Minibinder design against baculoviral IAP repeat-containing protein 5

The binder covers a largely hydrophobic surface of baculoviral IAP repeat-containing protein 5 from Apocrita, formed by a segment near the N-terminus of the sequence shown and by a later loop and helix. All structures and binding effects here are computational predictions that have yet to be checked by experiment.

Target sequence: MDLLPATSSLFWKSVRLGTFQDWPYQSSKDVCSPERMAAAGFFSIRTDDEPDLVECFICSKQLDGWEPTDDPWKEHKDHQPSCAFVKLQKQDECLWTVYELFELIKVYNIKEMEGALKSAKEKIMEEAAKHAEEVPLLFKGLRKNKRGGN

Starting binder, 67 residues: EMSEAEFRAFMRQLAEFLRNQERGSVYEDGDGFIIYLSSDPDSPLPFRLYVTRDNFRDAPLRFEPFQ

The predicted pose of the binder on its target:
Amino acid sequence: MDLLPATSSLFWKSVRLGTFQDWPYQSSKDVCSPERMAAAGFFSIRTDDEPDLVECFICSKQLDGWEPTDDPWKEHKDHQPSCAFVKLQKQDECLWTVYELFELIKVYNIKEMEGALKSAKEKIMEEAAKHAEEVPLLFKGLRKNKRGGN
Amino acid sequence: EMSEAEFRAFMRQLAEFLRNQERGSVYEDGDGFIIYLSSDPDSPLPFRLYVTRDNFRDAPLRFEPFQ
């Protein structure tokens, strides 16, 4: 008996759609609706400073500054024409071939691994910075500058 | 050209992904594979398709509308 799904990921449109709960453009007249945003590959990563910030699940392109008349698919293509999802030109998951599904899975997994590596690198850099702050001013005083003033 | 071994490795990786996502299952059947895809909450009923080395590049995940 499973209490919770083992994984549920932004690879699938339905999961991305769920990230738009507080999206400002939810009227039936809005072109950049949650459904169309998710169909174009976006999920919400909003912050206090950027309440309409979104990211693509394949290319990681981040976009904000949305207007209700903006077409999410057109904006995605215009800003990131090299995205593997954009190049596929099939927003409907049901129309993908088995090959296309797998190719997107490979790109998605690479993106997830790169994110994990970036986080690990940032932790290492933070630890290095802490040790550098412990270096006394004596090391700074040993370095003489040969250049005169400006 | 993909070899038979490469195709089977390809299908096993796909099966693992779909299982981990709870989106489907893949079974060997003869020279090919049967894929069952689960619907999500907002999608049509699950799809069932037969995949071979000869058709995996061209067969969409949904072959035909349900009757």
């Amino acid at each position: 008996m499973d209490l919770l799904p083992a994984t549920s990921s932004l690879f699938w449109k339905s999961v991305r759609l769920g990230t738009f709960q507080d999206w400002p453009y939810q009227s039936s007249k809005d072109v950049c609706s949650p459904e169309r945003m998710a169909a174009a590959g976006f999920f919400s990563i909003r912050t206090d400073d950027e309440p309409d910030l979104v990211e693509c699940f394949i290319c990681s392109k981040q976009l904000d500054g949305w207007e209700p008349t903006d077409d999410p698919w057109k904006e995605h293509k215009d800003h990131q024409p090299s995205c593997a999802f954009v190049k596929l030109q099939k927003q409907d998951e049901c129309l993908w071939t088995v090959y296309e599904l797998f190719e997107l899975i490979k790109v998605y997994n690479i993106k997830e691994m790169e994110g994990a590596l970036k986080s690990a690198k940032e932790k290492i850099m933070e630890e290095a910075a802490k040790h550098a702050e412990e270096v006394p001013l004596l090391f700074k005083g040993l370095r003489k500058n040969k250049r005169g003033g400006n | 050209e993909m070899s038979e071994a490469e195709f089977r490795a390809f299908m096993r990786q796909l099966a693992e992904f779909l299982r981990n996502q709870e989106r489907g299952s893949v079974y060997e059947d003869g020279d090919g594979f049967i894929i069952y895809l689960s619907s999500d909450p907002d999608s049509p009923l699950p799809f069932r398709l037969y995949v071979t080395r000869d058709n995996f590049r061209d067969a969409p995940l949904r072959f035909e509308p349900f009757q």

At the start, the binder's first helix lies against target Phe11, Trp12, Leu101, Phe102 and Ile105, while a binder loop runs alongside target Cys94 to Tyr99. Each variant is made from the best design so far and compared with it. Residues not identified as the target's belong to the binder.

1. The predicted interaction between the target and the F17M variant suffers badly. Phe17, in the first helix, sits against target Phe11, Trp12 and Ile105, whereas the methionine variant cannot be placed on the target with any confidence. A flexible chain probably makes a poor replacement for a broad, rigid ring among these hydrophobic side chains. Phe17 stays.

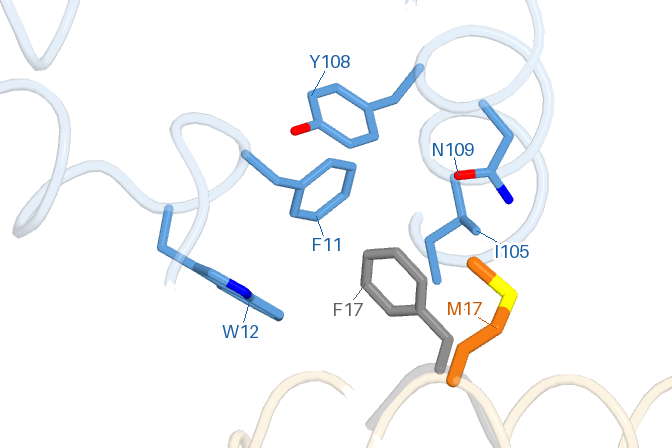
F17M laid onto the earlier design's pose near target Phe11, Trp12 and Ile105, with the old side chain gray, the new one orange and target residues blue. Only one of the repeated predictions is pictured each time, with dashes for its possible hydrogen bonds; some don't hold up in repeat predictions, and the text doesn't count them.

2. The thing to know about R57V is that it weakens the predicted interaction. Arg57, in the loop, rests against target Tyr99. Valine gives up that contact, although its backbone hydrogen-bonds to target Thr97. The long arginine side chain likely covers the tyrosine ring in a way that a short, branched one cannot, and it is retained.

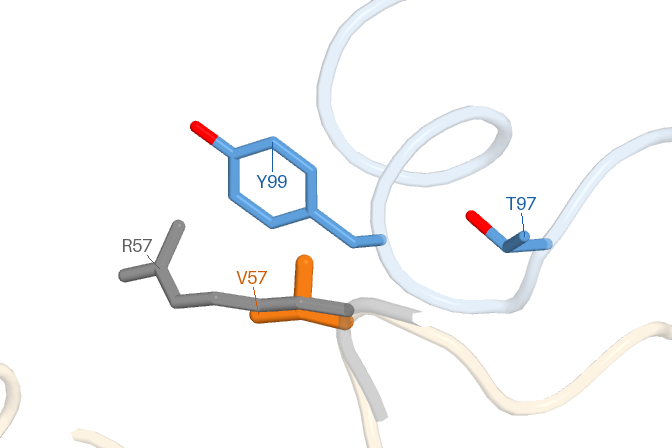
R57V with target Thr97 and Tyr99.

3. Here's my read on L61S: probably a loss in affinity, going by the prediction. Leu61 makes a backbone hydrogen bond with target Trp96 and nestles among target Trp96, Thr97, Val98 and Leu101. Serine only grazes target Thr97 and Val98, and the bond disappears. A small polar residue presumably leaves this hydrophobic site unfilled, so leucine remains.

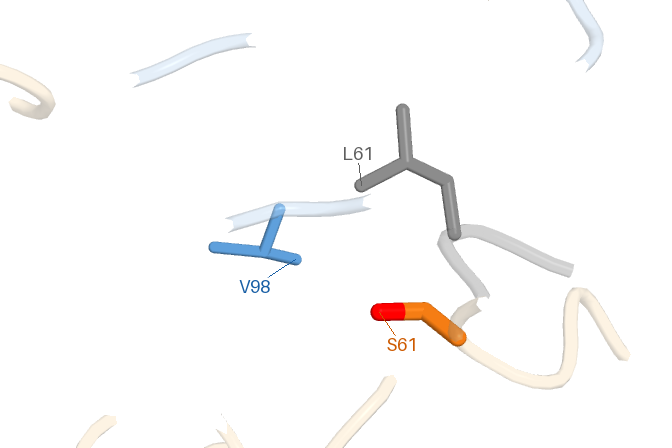
L61S near target Val98, with the old binder laid onto the new pose.

4. The binder with A59L is predicted to outbind the best design so far. Ala59, in the same loop, hardly reaches target Trp96, Thr97 and Val98, while leucine makes a backbone hydrogen bond with target Val98. Phe10 also gains contact with target Tyr99, though Phe17 loses target Trp12 and Leu61 loses target Thr97. The larger aliphatic side chain may help seat the loop against the target. A59L is carried forward.

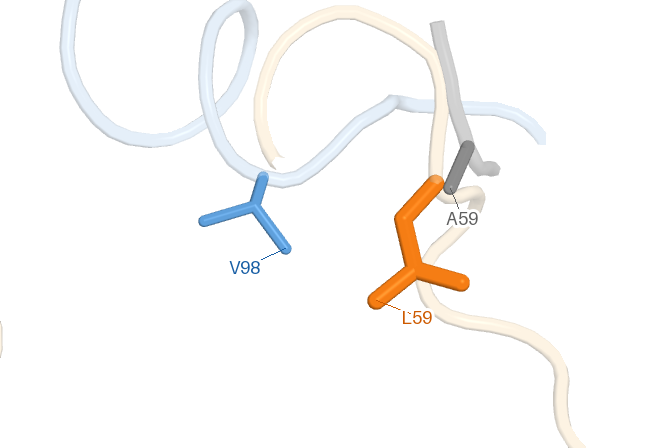
A59L beside target Val98.

5. The modelled interaction between the target and the R23V variant suffers. Arg23, just past the first helix, lies against target Trp12 and hydrogen-bonds to target Ser14. Valine keeps the tryptophan contact but has no polar tip to make the bond. The binder also shifts, bringing Ser39 and Leu61 to target Trp12 while Leu18 leaves it and Ile35 leaves target Val98. Arginine's polar reach may help fix the binder's position, and it stays.

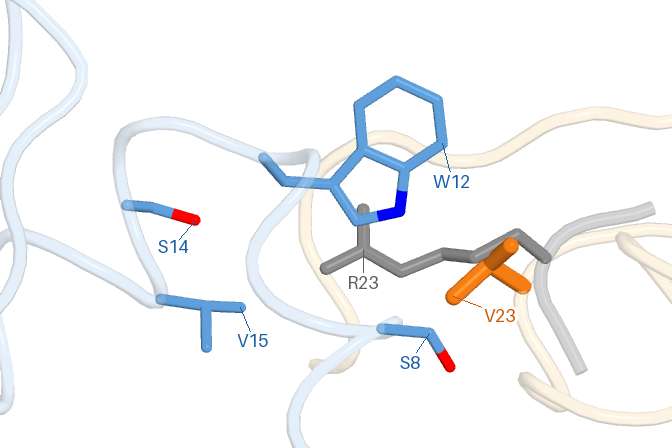
R23V with target Trp12 and Ser14.

6. The thing to know about F56L is that it leaves predicted binding about where it was. Phe56 contacts target Val98 and Tyr99 and bonds to the latter backbone to backbone. Leucine preserves both the packing and the bond with target Tyr99 but no longer reaches target Val98. Elsewhere, Leu61 picks up target Cys94 and Arg57 loses a backbone bond to target Thr97. An aromatic ring appears dispensable here, but with no gain the substitution is not adopted.

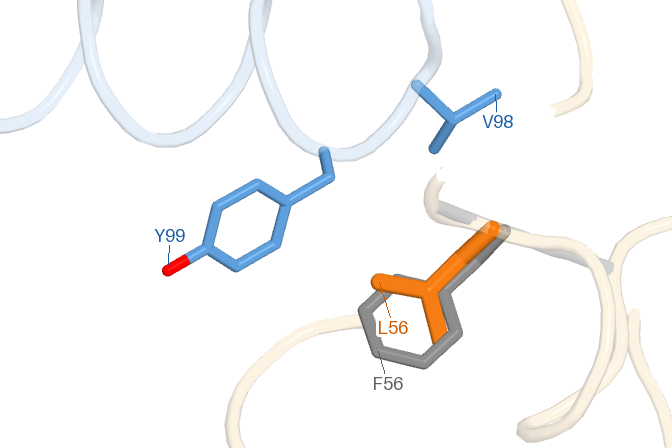
F56L with target Val98 and Tyr99.

7. My read on F10Y is a probable loss in computed affinity. Phe10, in the first helix, touches target Val98, Tyr99 and Phe102. Tyrosine adds hydrogen bonds to target Glu103 and the backbone of target Tyr99, but loses target Val98. The new bonds may not repay the cost of taking a hydroxyl out of water and fitting it into a hydrophobic site. The substitution is dropped.

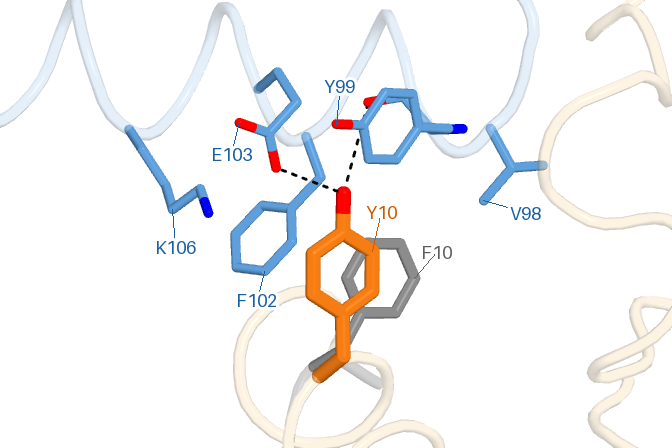
F10Y among target Val98, Tyr99, Phe102 and Glu103.

8. The binder with L18Y is predicted to underperform the best design so far by a wide margin. Leu18 contacts target Trp12 from the first helix, whereas tyrosine meets target Leu101 instead. More distant interactions vanish too: Phe10 with target Tyr99, Ile35 with target Val98, and the backbone bond between Arg62 and target Cys94. The bulkier ring seems to disturb the fit across the interface, so Leu18 is kept.

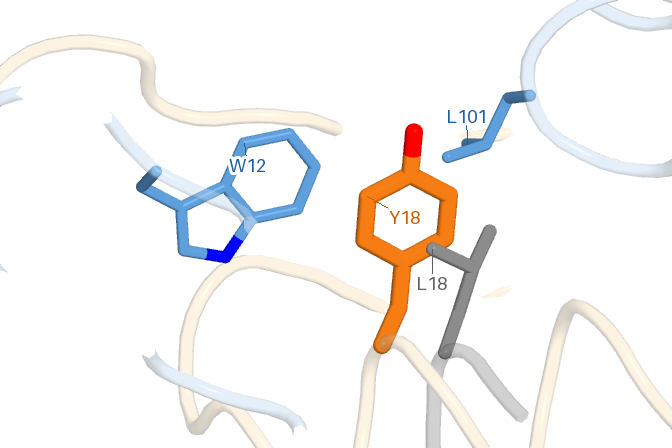
L18Y with target Trp12 and Leu101.

9. The predicted interaction between the target and the L14M/F56I/L59A/L61F variant suffers greatly. Met14 extends the old leucine's contact with target Leu101 to target Phe102 and Ile105. Ile56 keeps the phenylalanine's contacts, and Ala59 retains the backbone bond with target Val98. Phe61 reaches target Trp12 but gives up target Val98. Meanwhile Leu18 loses target Trp12, and the backbone bonds from Arg57 to target Thr97 and from Arg62 to target Cys94 disappear. Undoing A59L may contribute, as may crowding by Phe61, but the effects cannot be separated. None of these substitutions is kept.

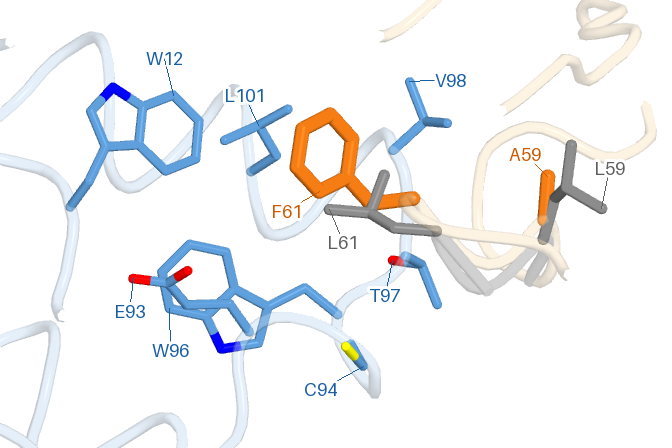
L61F and L59A near target Trp12, Trp96, Val98 and Leu101.

10. The thing to know about L59H is that it sharply weakens the modelled interaction. Histidine makes the same backbone bond with target Val98 as leucine, so that bond alone cannot explain leucine's advantage. Despite some new contacts elsewhere, Phe10 loses target Tyr99, Phe56 loses target Val98, and Arg62 loses its bond with target Cys94. A polar ring probably seats the loop less well than an aliphatic chain. Leu59 stays.

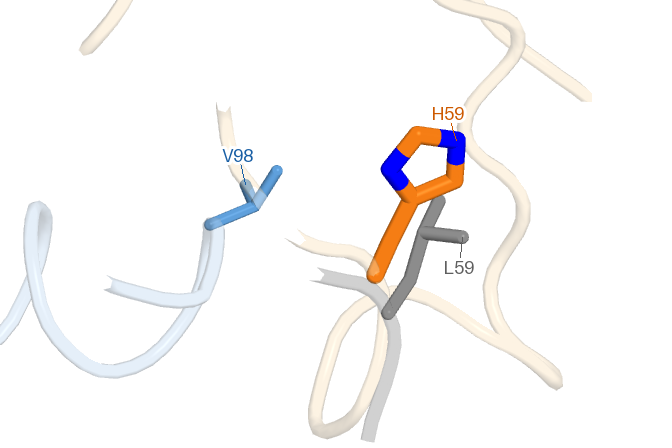
L59H beside target Val98.

11. Here's my read on F10H/F17L/L49M/L61N: probably a large loss in predicted affinity. His10 keeps target Phe102 but trades target Val98 and Tyr99 for target Lys106. Leu17 leaves target Phe11, Ile105 and Tyr108 for target Thr7 and Trp12. Met49, in a strand that was already marginal at this position, makes no consistent contact. Asn61 keeps the bond with target Trp96 and adds one to the backbone of target Glu93, but loses target Val98 and Leu101. The binder shifts, and a new salt bridge from Glu6 to target Lys106 accompanies lost packing at Gln13, Leu14 and Leu18. Poorer hydrophobic fit is a plausible cause, though no single substitution can be blamed. The set is discarded.

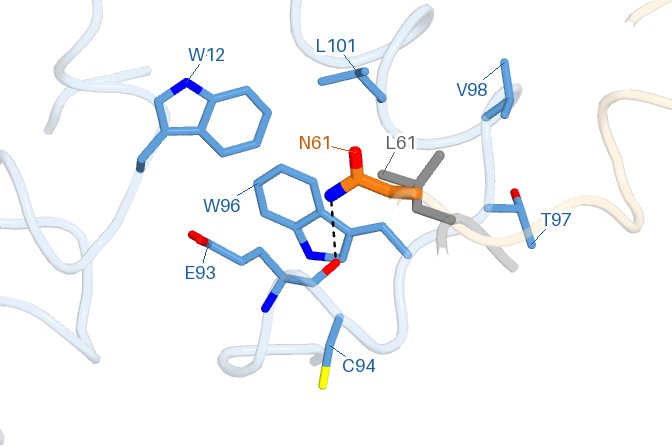
L61N with target Trp12, Glu93, Trp96, Val98 and Leu101.

12. The binder with V51R is expected to fall far short of the best design so far. Val51, in the third strand, touches target Val98, and with arginine there the prediction yields no reliable binding arrangement. A long, charged side chain is probably hard to accommodate in this snug nonpolar contact. Valine remains.

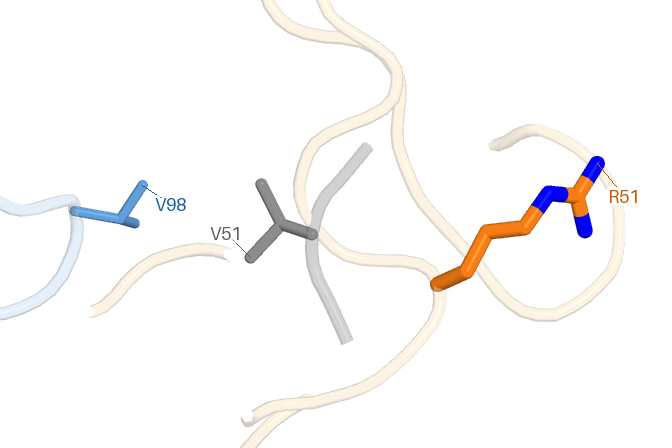
V51R near target Val98, laid onto the earlier design's pose.

13. The predicted interaction between the target and the F10M variant benefits. Where Phe10 touches target Val98, Tyr99 and Phe102, methionine touches only target Phe102, and Phe17 regains contact with target Trp12. The contacts at position 10 do not explain the gain by themselves. One possibility is that a slimmer, flexible nonpolar chain lets the helix settle better than either phenylalanine or tyrosine does. F10M is carried forward.

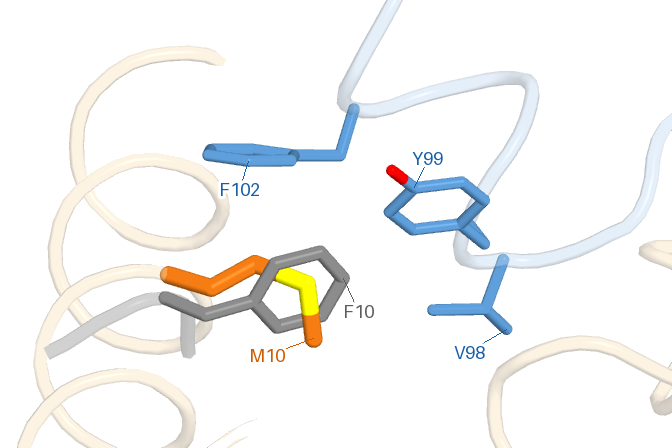
F10M with target Val98, Tyr99 and Phe102.

14. The thing to know about M10F/Q21T/R23K/D58S is that it weakens predicted binding. Phe10 adds target Val98 to its contact with target Phe102, while Ile35 loses target Val98. Thr21, at the end of the first helix, keeps glutamine's hydrogen bond to target Trp12 but replaces the one to target Ser9 with packing against target Ser8 and Ser9. Lys23 stays against target Trp12 and exchanges the bond to target Ser14 for a salt bridge with target Glu93. Ser58, like the aspartate, only brushes target Thr97. Reversing F10M is a likely contributor, although this variant does not isolate it. The set is not adopted.

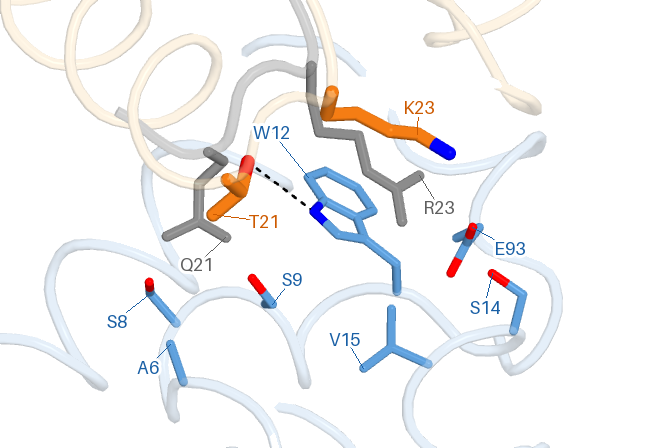
Q21T and R23K with target Ser8, Ser9, Trp12, Ser14 and Glu93.

15. My read on F17Y is a probable steep loss in modelled affinity. Phe17 lies among target Phe11, Trp12, Ile105 and Tyr108. Tyrosine hydrogen-bonds to the backbone of target Ser8 and keeps target Phe11 and Ile105, but loses the other aromatic neighbors. Leu18 also leaves target Trp12, and Gln21 loses its bonds to target Ser9 and Trp12. Accommodating the hydroxyl seems to unsettle this end of the helix. Taken with F17M, this suggests that the site prefers an unsubstituted ring, and Phe17 stays.

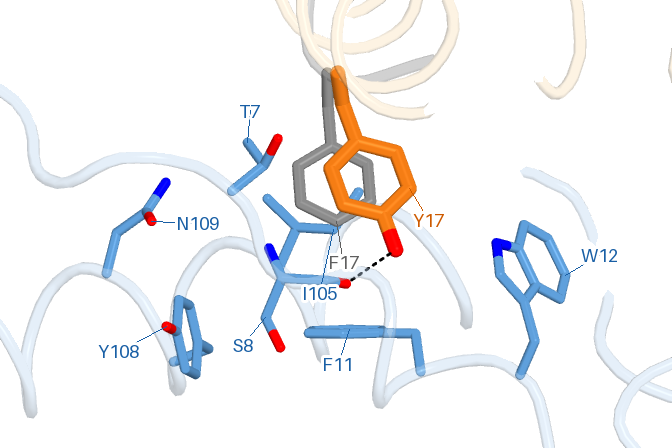
F17Y among target Ser8, Phe11, Trp12, Ile105 and Tyr108.

16. The binder with Q21T is predicted to roughly match the best design so far. Gln21 hydrogen-bonds to target Ser9 and Trp12. Threonine preserves the tryptophan bond and rests against target Ser8 and Ser9, and Phe17 also gains target Ser8. The added packing may offset the lost bond. This result makes Q21T an unlikely sole cause of the decline in variant 14, but it is not adopted on its own.

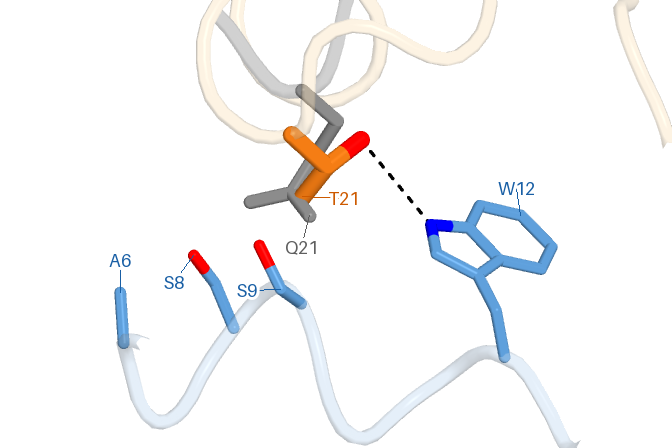
Q21T with target Ser8, Ser9 and Trp12.

17. The computed interaction between the target and the L14I/N20E/Q21T/F63A variant benefits. Ile14 contacts target Phe102 where leucine contacted target Leu101. Glu20 skims target Thr7, much as asparagine skimmed target Ala6. Thr21 sits against target Ser9 and keeps the bond to target Trp12, while Ala63 gives up most of phenylalanine's contact with target Cys94. Phe17 now reaches target Asn109, and Arg23 swaps its bond to target Ser14 for a salt bridge with target Glu93. Since Q21T alone makes little difference, the gain probably involves the other substitutions or their combination. All are carried forward.

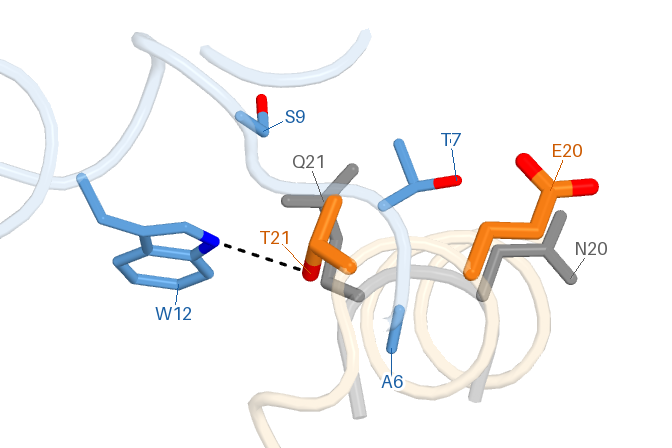
Q21T and N20E with target Ala6, Thr7, Ser9 and Trp12.

18. The thing to know about M10F/T21D/E22I/D58N is that it greatly weakens the predicted interaction. Phe10 touches target Phe102, as methionine does. Asp21 bonds through its backbone to target Ser9 but loses the bond to target Trp12. Ile22 meets target Phe11 and Trp12, where glutamate had no lasting contact, and Asn58 remains at the fringe of target Thr97. The binder shifts, with Met11, Ile14 and Ile35 finding new partners as Gln13 loses target Phe102 and Phe17 loses target Trp12 and Asn109. The new hydrophobic residue at 22 may draw the helix out of place, but the other substitutions could matter as much. None is kept.

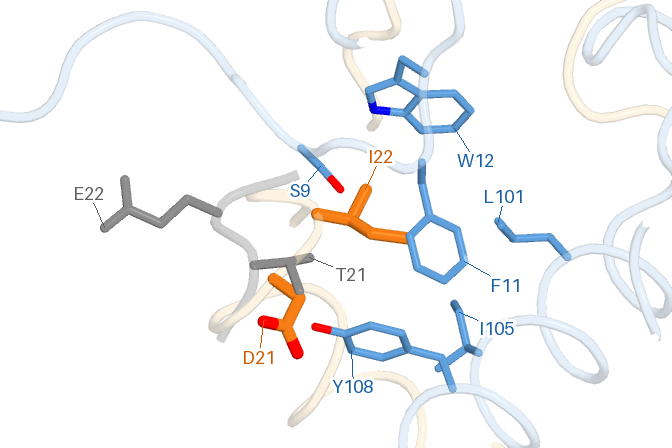
T21D and E22I near target Ser9, Phe11 and Trp12, with the old binder laid onto the new pose.

The best design overall is variant 17, which differs from the start by F10M/L14I/N20E/Q21T/A59L/F63A. It is predicted to bind far better than the starting design, and its interface is modelled with confidence.

Final binder: EMSEAEFRAMMRQIAEFLRETERGSVYEDGDGFIIYLSSDPDSPLPFRLYVTRDNFRDLPLRAEPFQ

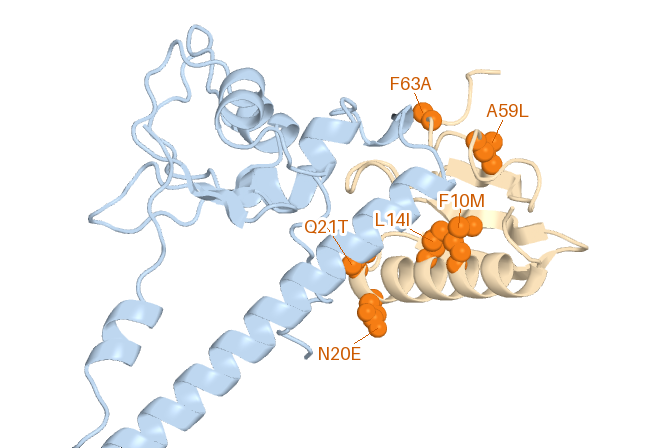
The whole final complex, with the target pale blue, the binder pale orange and side chains that differ from the start shown as orange spheres.

Along the binder's first helix, the predictions favor closely fitting nonpolar side chains. Phenylalanine at 17 fills the site formed by target Phe11, Trp12, Ile105 and Tyr108, and leucine at 18 sits beside target Trp12. Methionine is preferred at 10, where it joins Gln13 and Ile14 against target Phe102. At the end of the helix, polar groups fit well: glutamine or threonine at 21 to hydrogen-bond with target Trp12, and arginine at 23 to lie against that ring and reach target Ser14 or Glu93.

In the loop, the predictions favor backbone hydrogen bonds along target Cys94 to Tyr99, supported by leucines at 59 and 61, phenylalanine or leucine at 56, and the long arginine at 57 against target Tyr99. Ile35 and Val51 complete the nonpolar surroundings of target Val98. The predictions argue against tyrosine at 10, 17 or 18, methionine at 17, valine at 23 or 57, and polar or charged replacements at 51, 59 or 61. On this surface, an extra hydrogen bond does not appear to be worth disturbing the hydrophobic fit.